# Fitting a minibinder to a Methylococcaceae peroxidase

A phenylalanine stood out from a helix of the target, a Methylococcaceae peroxidase, amid nonpolar side chains rimmed by charges. All structures here were predicted, and each effect came from comparing computed interfaces, not from measurement.

Target sequence: MENIAGLLAKYPRRGILLFKLMEEIKGCFSPLSKGMRELIMFYTSDLNHSESCYKANKSLCKELNIDESIYAQLKVDIESAKVDEKLKPILRFVKKLTLTPDQITQADINPIYEIGWDEHALLDTVRLCAVMNCMNRLTMGIGIDKKATESKQKQTTIKSTAVYHS

Starting binder: VLFDSFFGSSFFLFRNFGFPDPEEFLRFLEKALRDMEDHAAKHGASDDELEEIAEVDEFVREFARRLRQ

The two are predicted to dock like this:
């Protein structure tokens, strides 16, 4: 099975339910702009090293006229990225929810409220992150993202010569 | 600007499923439906399988309708 569409074709009811869920989460009325929603999904895919989902979300962000340099900036560091400052607590929360969800506490949520978001925005963030993690696992679990994993390893190796001296 | 209002999120969503445009996604869905129907014709179908074919058919028709708007 070479892409997520092949999964849809083989298990059509399951694929349709996933499509409809994503359609609802991405298209519903939300305090999060469509561009912010796409950036959340892009960042989630980057954290999981899902090349196919990463490229798809990056392409969708481009369609929404989001500055392309933001993609490279977010890969390096949330804090230095030239994104809306209101998005940064959301992205910090998304990182933790993706990588260590069992460690989420009120301390991760409070900065989101403090910068002006409401519970509706928080829940939409959770939904976007959750569904994108599902898509990342589906694509990686059927072998679509093998090249993405290898590319990320090469990037990491290039940036640290000190490791070789230890 | 009008790209978002034409299909809303559904137009962007076909890219998440690996297709460069919605017509290619529709053709893929139509082929999947035909393959399901052909399999059912050759091997018989349970009530649940027939219901699944009907659900996929409805989805394909709705997607095609939205694409033409």
């Amino acid at each position: 099975m070479e892409n997520i569409a092949g999964l849809l074709a083989k298990y059509p009811r399951r694929g349709i339910l996933l499509f409809k869920l994503m359609e609802e989460i991405k298209g519903c009325f939300s305090p999060l702009s469509k561009g912010m929603r796409e950036l959340i999904m892009f960042y989630t895919s980057d954290l999981n090293h899902s090349e196919s989902c990463y490229k798809a979300n990056k392409s969708l962000c481009k369609e929404l006229n989001i500055d392309e340099s933001i993609y490279a900036q977010l890969k390096v560091d949330i804090e230095s990225a030239k994104v809306d400052e209101k998005l940064k607590p959301i992205l910090r929360f998304v990182k933790k929810l993706t990588l260590t969800p069992d460690q989420i506490t009120q301390a991760d949520i409070n900065p989101i409220y403090e910068i002006g978001w409401d519970e509706h925005a928080l829940l939409d963030t959770v939904r976007l992150c959750a569904v994108m993690n599902c898509m990342n696992r589906l694509t990686m679990g059927i072998g679509i993202d093998k090249k993405a994993t290898e590319s990320k390893q090469k990037q990491t190796t290039i940036k640290s010569t000190a490791v070789y001296h230890s | 600007v009008l790209f978002d209002s034409f299909f809303g999120s559904s137009f962007f969503l076909f890219r998440n499923f690996g297709f460069p445009d919605p017509e290619e996604f529709l053709r893929f869905l139509e082929k999947a439906l035909r393959d399901m129907e052909d399999h059912a014709a050759k091997h018989g179908a349970s009530d649940d399988e027939l219901e699944e074919i009907a659900e996929v058919d409805e989805f394909v028709r709705e997607f095609a309708r939205r694409l033409r708007q």

The binder's three helices gathered around that residue, target F19, touching it through L13, F17, F25 and F59. Each mutant was made from, and compared with, the best design so far.

## Helix 1 and the aromatic contacts

Once N to M at position 16 and E to Q at position 51 were made, the binder was predicted to grip more tightly than the starting design. Binder N16 had hydrogen-bonded to target K26 and N57; in a shifted pose, methionine lay against target C53 and M132. Its flexible, nonpolar chain plausibly suited them, while position 51 only grazed target R13 throughout. Neither swap was tested alone, and both were kept.

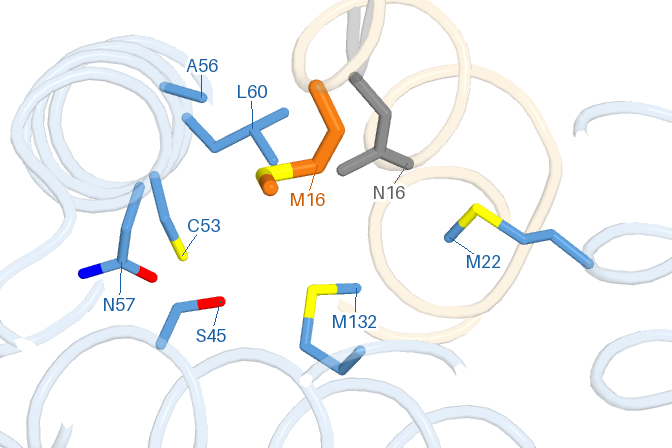
N to M at position 16 near target C53 and M132, with the old side chain gray, the new orange and target residues blue. Throughout, dashed lines are the polar contacts of just the one model drawn; the discussion ignores those that don't recur across predictions.

The mutant with F to V at position 6 and F to L at position 59 lost much of its predicted strength. No reliable pose emerged. Binder F6 had only brushed target L64, whereas F59 had covered target I16, F19 and K20, making that ring the likelier loss.

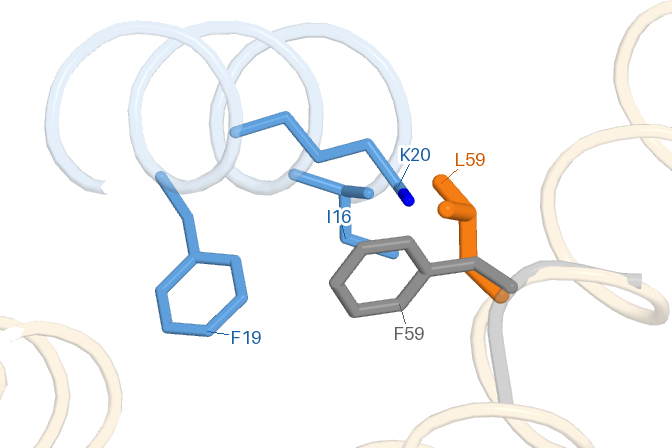
F to L at position 59, with target I16, F19 and K20.

For F to M at position 12, F to I at 17, E to K at 55 and F to Y at 59, predicted binding worsened greatly. The pose became uncertain. Binder F17 had nestled among target I4, L8, L18, F19, M22 and M135, a pocket isoleucine might fill poorly, though any of the swaps could have contributed.

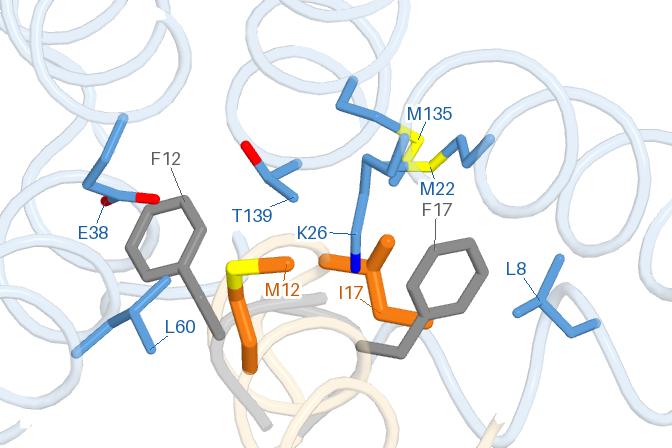
F to I at position 17 and F to M at 12, with target L8, M22, L60 and M135.

The computed effect of F to H at position 12 and E to K at position 55 was a reduction in binding. Histidine traded packing against target M41 and C53 for hydrogen bonds to target K26 and E38. Lysine replaced a salt bridge to target R13 with a presumably repulsive charge, and the shifted binder also lost the bridges made by its D48 and R66.

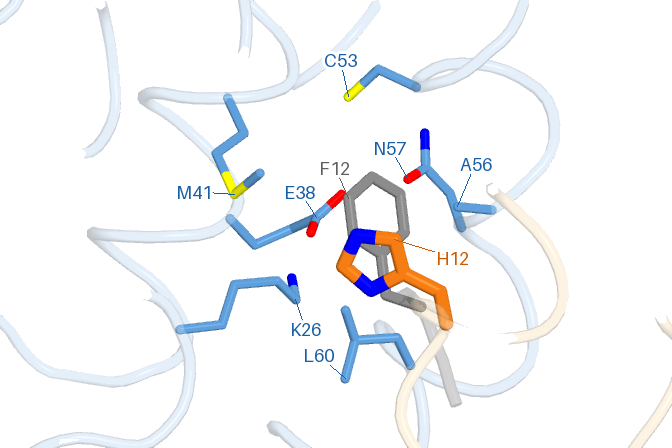
F to H at position 12, with target K26, E38, M41 and C53.

With F to W at position 12, F to K at 28, V to L at 56 and F to H at 59, the modelled grip loosened. The binder sat differently, its tryptophan against target K34 and its lysine paired with target E2. Position 56 lost target I16, and position 59 lost target F19 and K20, suggesting that the new salt bridge could not repay the lost packing.

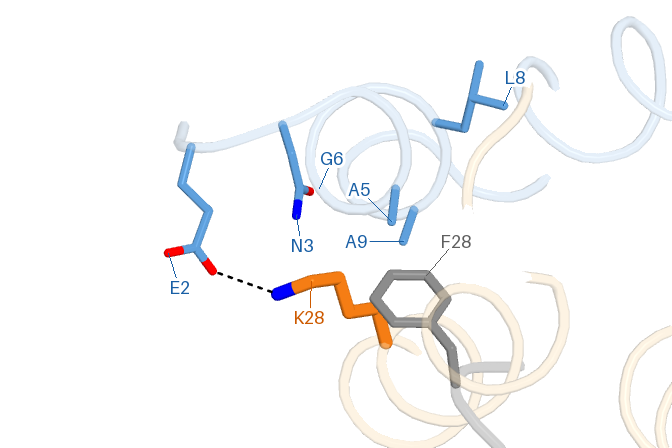
F to K at position 28, with target E2, A5 and G6.

## Helix 2 and the loop before it

The mutant with R to Q at position 34 kept about the same predicted strength. Neither side chain made lasting contact with the target, and the swap was dropped.

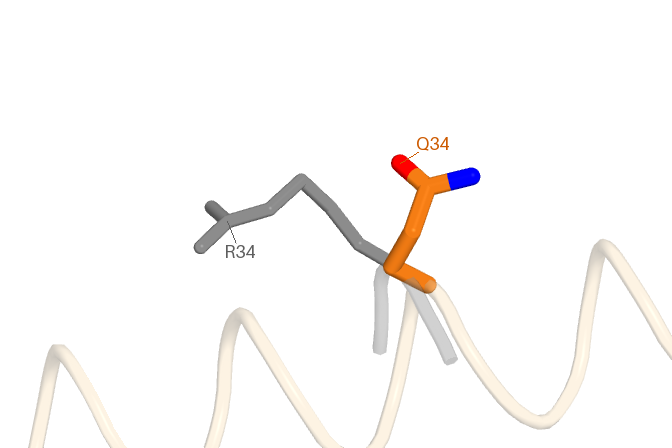
R to Q at position 34, with no target residue close enough to draw.

After F to Y at position 6, F to H at 19, M to I at 36 and F to W at 59, computed binding worsened sharply. The binder could not be placed reliably. Its loop residue F19 had rested on target A5 and L8, and its M36 on target P12. Added polarity or altered bulk may have spoiled this nonpolar fit, or that of binder F59.

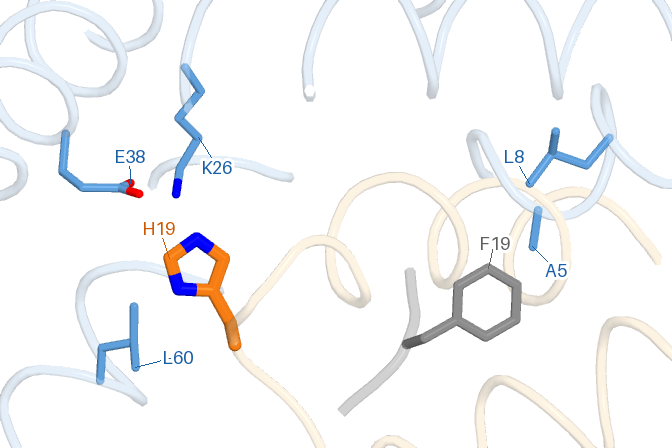
F to H at position 19, laid onto the earlier pose, with target A5 and L8.

## The nonpolar pocket and the acidic patch

The effect of F to W at position 12, F to Y at 17, D to T at 48 and F to L at 59 was a large predicted reduction in binding. Threonine removed a charge that had paired with target R13, and three well-packed rings changed at once. Without a dependable pose, the cause remained unresolved.

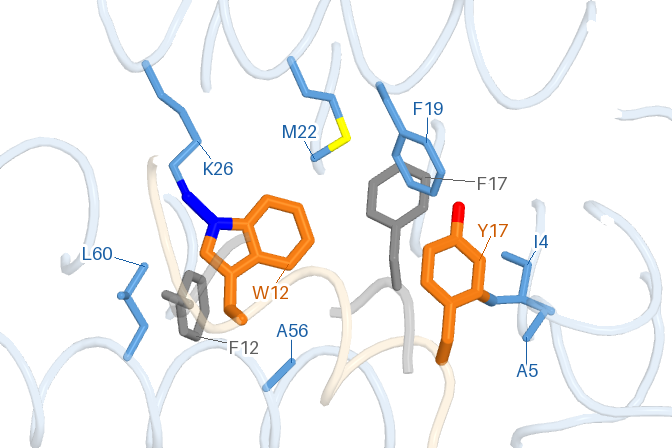
F to Y at position 17 and F to W at 12, with target I4, F19, M22 and L60.

Once F to M at position 7, D to N at 48, E to D at 52 and E to Q at 55 were made, a looser grip was predicted. Position 7 left target E38, and positions 48 and 55 lost their salt bridges to target R13. Binder D52 formed a new bridge and Q55 a hydrogen bond, but the arginine may have preferred the fuller cluster of acids.

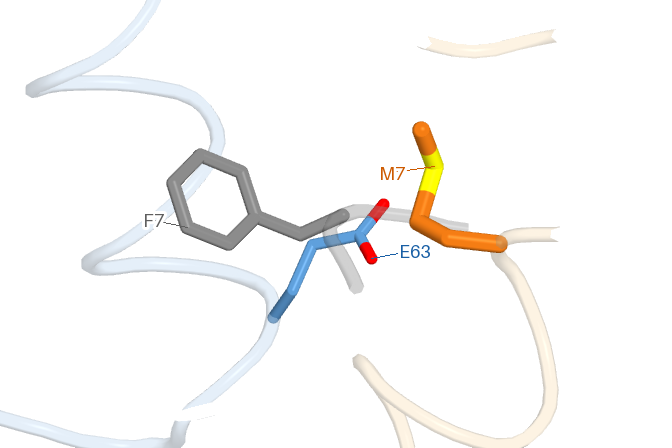
F to M at position 7 near target E63, with the old binder laid onto the new pose.

The mutant with F to Y at positions 3, 7 and 17 and V to S at 56 lost a great deal of modelled strength. No trustworthy pose remained. Tyrosine at 17 would bring a hydroxyl into a nonpolar pocket, and serine would offer less to target P12 and I16 than valine had; either could have been costly.

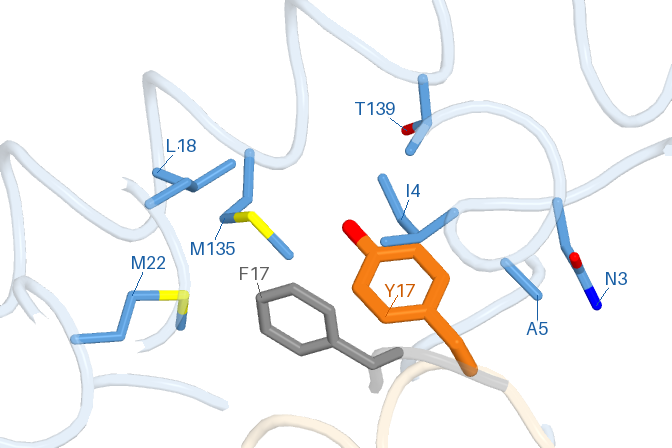
F to Y at position 17, laid onto the earlier pose, with target I4, L18, M22 and M135.

## Around target F19 and K26

For F to V at position 14, predicted binding improved. Both side chains touched target F19, but the smaller one may have let the helix settle more comfortably. As the pose shifted, binder S10 hydrogen-bonded to target E23, and target L8 gained contact with binder L29 while losing binder F17. The swap was kept.

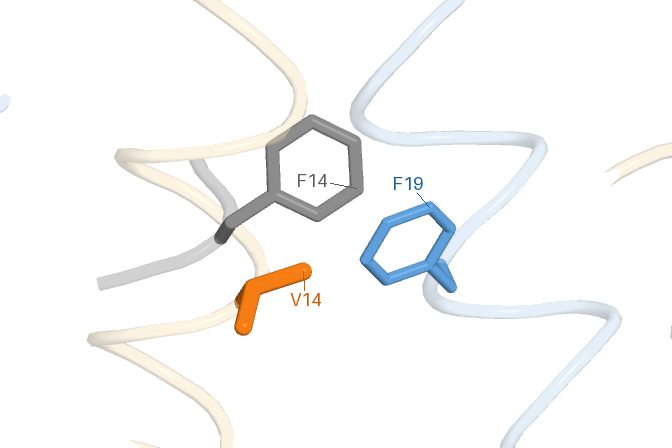
F to V at position 14, with target F19.

The computed effect of F to D at position 12 and F to T at position 28 was an improvement. Binder F12, by then against target K26, A56, N57 and L60, became an aspartate that retained only L60 and lay near the like charge of target E38. Threonine kept target A9 but lost A5 and L8. Although binder F17 regained a backbone hydrogen bond with target A5, the contacts did not readily explain the gain. Both swaps were carried forward.

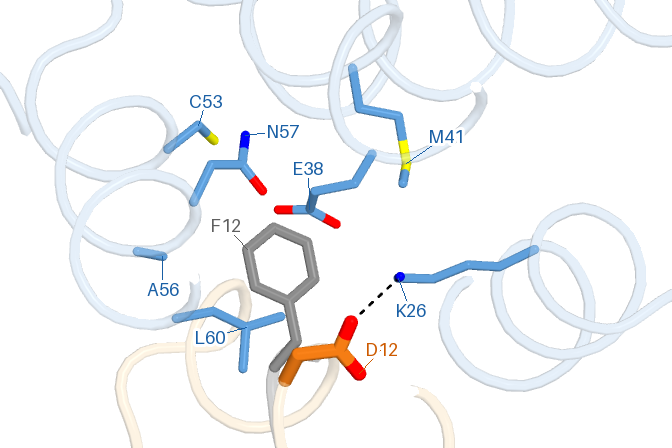
F to D at position 12, with target K26, E38 and L60.

With F to D at position 11, H to K at 39, H to N at 43 and V to I at 60, the binder was expected to grip about as tightly as before. The pose shifted, but none of these positions steadily engaged the target in either form. The swaps were left behind.

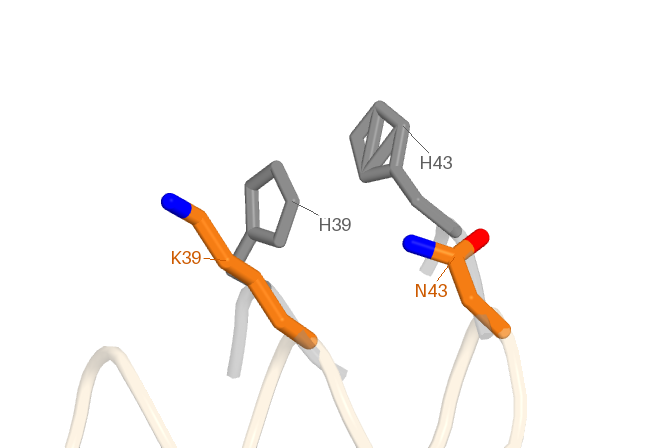
H to K at position 39 and H to N at 43, with no target residue within drawing range.

The mutant with S to A at positions 9 and 10, L to V at 13 and R to K at 15 gained predicted strength. It gave up a hydrogen bond to target E23 and a salt bridge to target E63, but binder A9, D12, V13 and M16 all came to rest against target K26. Smaller side chains may have allowed closer packing along that lysine's hydrocarbon stem, and alanine generally favors helices. All four swaps were retained.

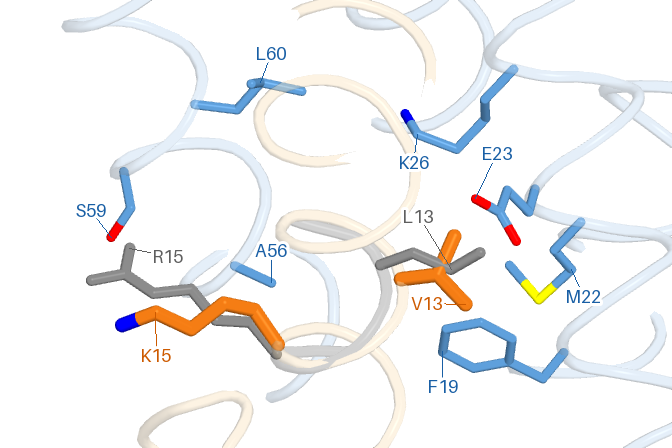
L to V at position 13 and R to K at 15, with target F19, M22, K26 and A56.

## The rim and outer surface

When R to Q at position 34 was tried in this new background, computed binding held. The position again had no stable target partner, and arginine stayed.

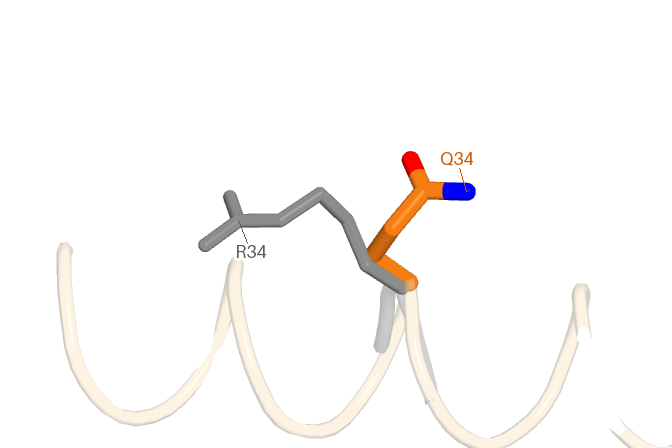
R to Q at position 34, with no target residue near enough to show.

The predicted effect of V to Q at position 1, D to E at 12, H to K at 39 and D to A at 48 was neutral. Glutamate preserved the salt bridge that binder D12 had by then formed with target K26, without the close approach to target E38. Alanine lost the salt bridge and backbone hydrogen bond to target R13, while positions 1 and 39 stayed unengaged. These effects may have been small or have cancelled, and no swap was adopted.

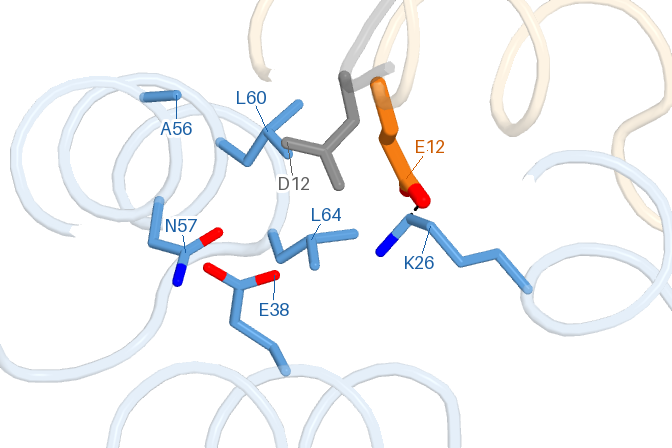
D to E at position 12, with target K26, E38 and L60.

Once L to P at position 2 was made, the modelled grip stayed about the same. Neither residue held the target, and proline is often tolerated at the start of a helix. The swap was not kept.

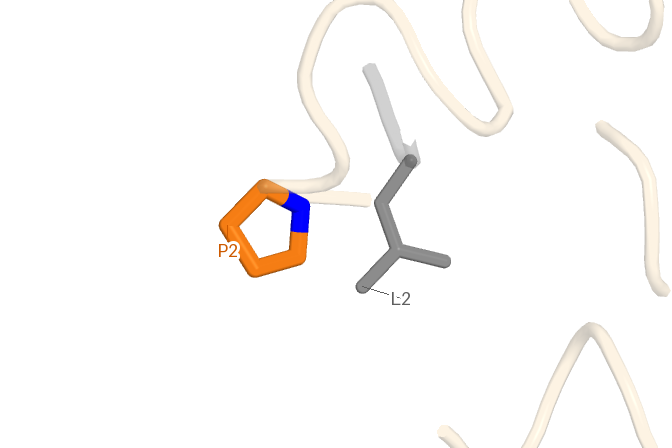
L to P at position 2, with the old binder laid onto the new pose and no target residue nearby.

## The assembled interface

The best design overall combined A9, A10, D12, V13, V14, K15, M16, T28 and Q51. Its interface was confidently modelled, and it was predicted to bind far better than the start.

Final binder: VLFDSFFGAAFDVVKMFGFPDPEEFLRTLEKALRDMEDHAAKHGASDDELQEIAEVDEFVREFARRLRQ

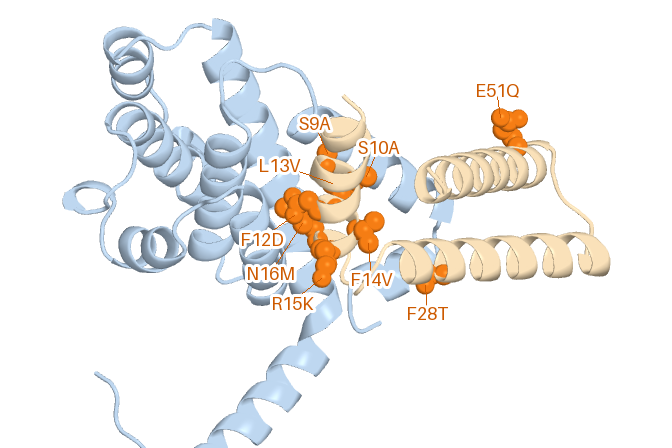
The final complex, with the target pale blue, the binder pale orange and side chains that differ from the start as orange spheres.

The predictions favored a nonpolar center built from side chains of mixed sizes. On the binder, that meant methionine at 16 reaching target M41 and M132, valines at 13 and 14 against target F19, and alanine at 9 beside target K26, with either acid at 12 pairing with that lysine. Of these gains, only that of binder V14 was isolated.

They also favored keeping binder F17 in its pocket, F59 across target I16, F19 and K20, and V56 over target P12 and I16. Every mutant that altered these fared worse, although always alongside other swaps. Acids on helix 3 suited target R13, even if binder D48 appeared dispensable in one combination. The changes to avoid were resizing those nonpolar anchors or making them polar, stripping several charges from the acidic patch, and setting a positive charge against target R13.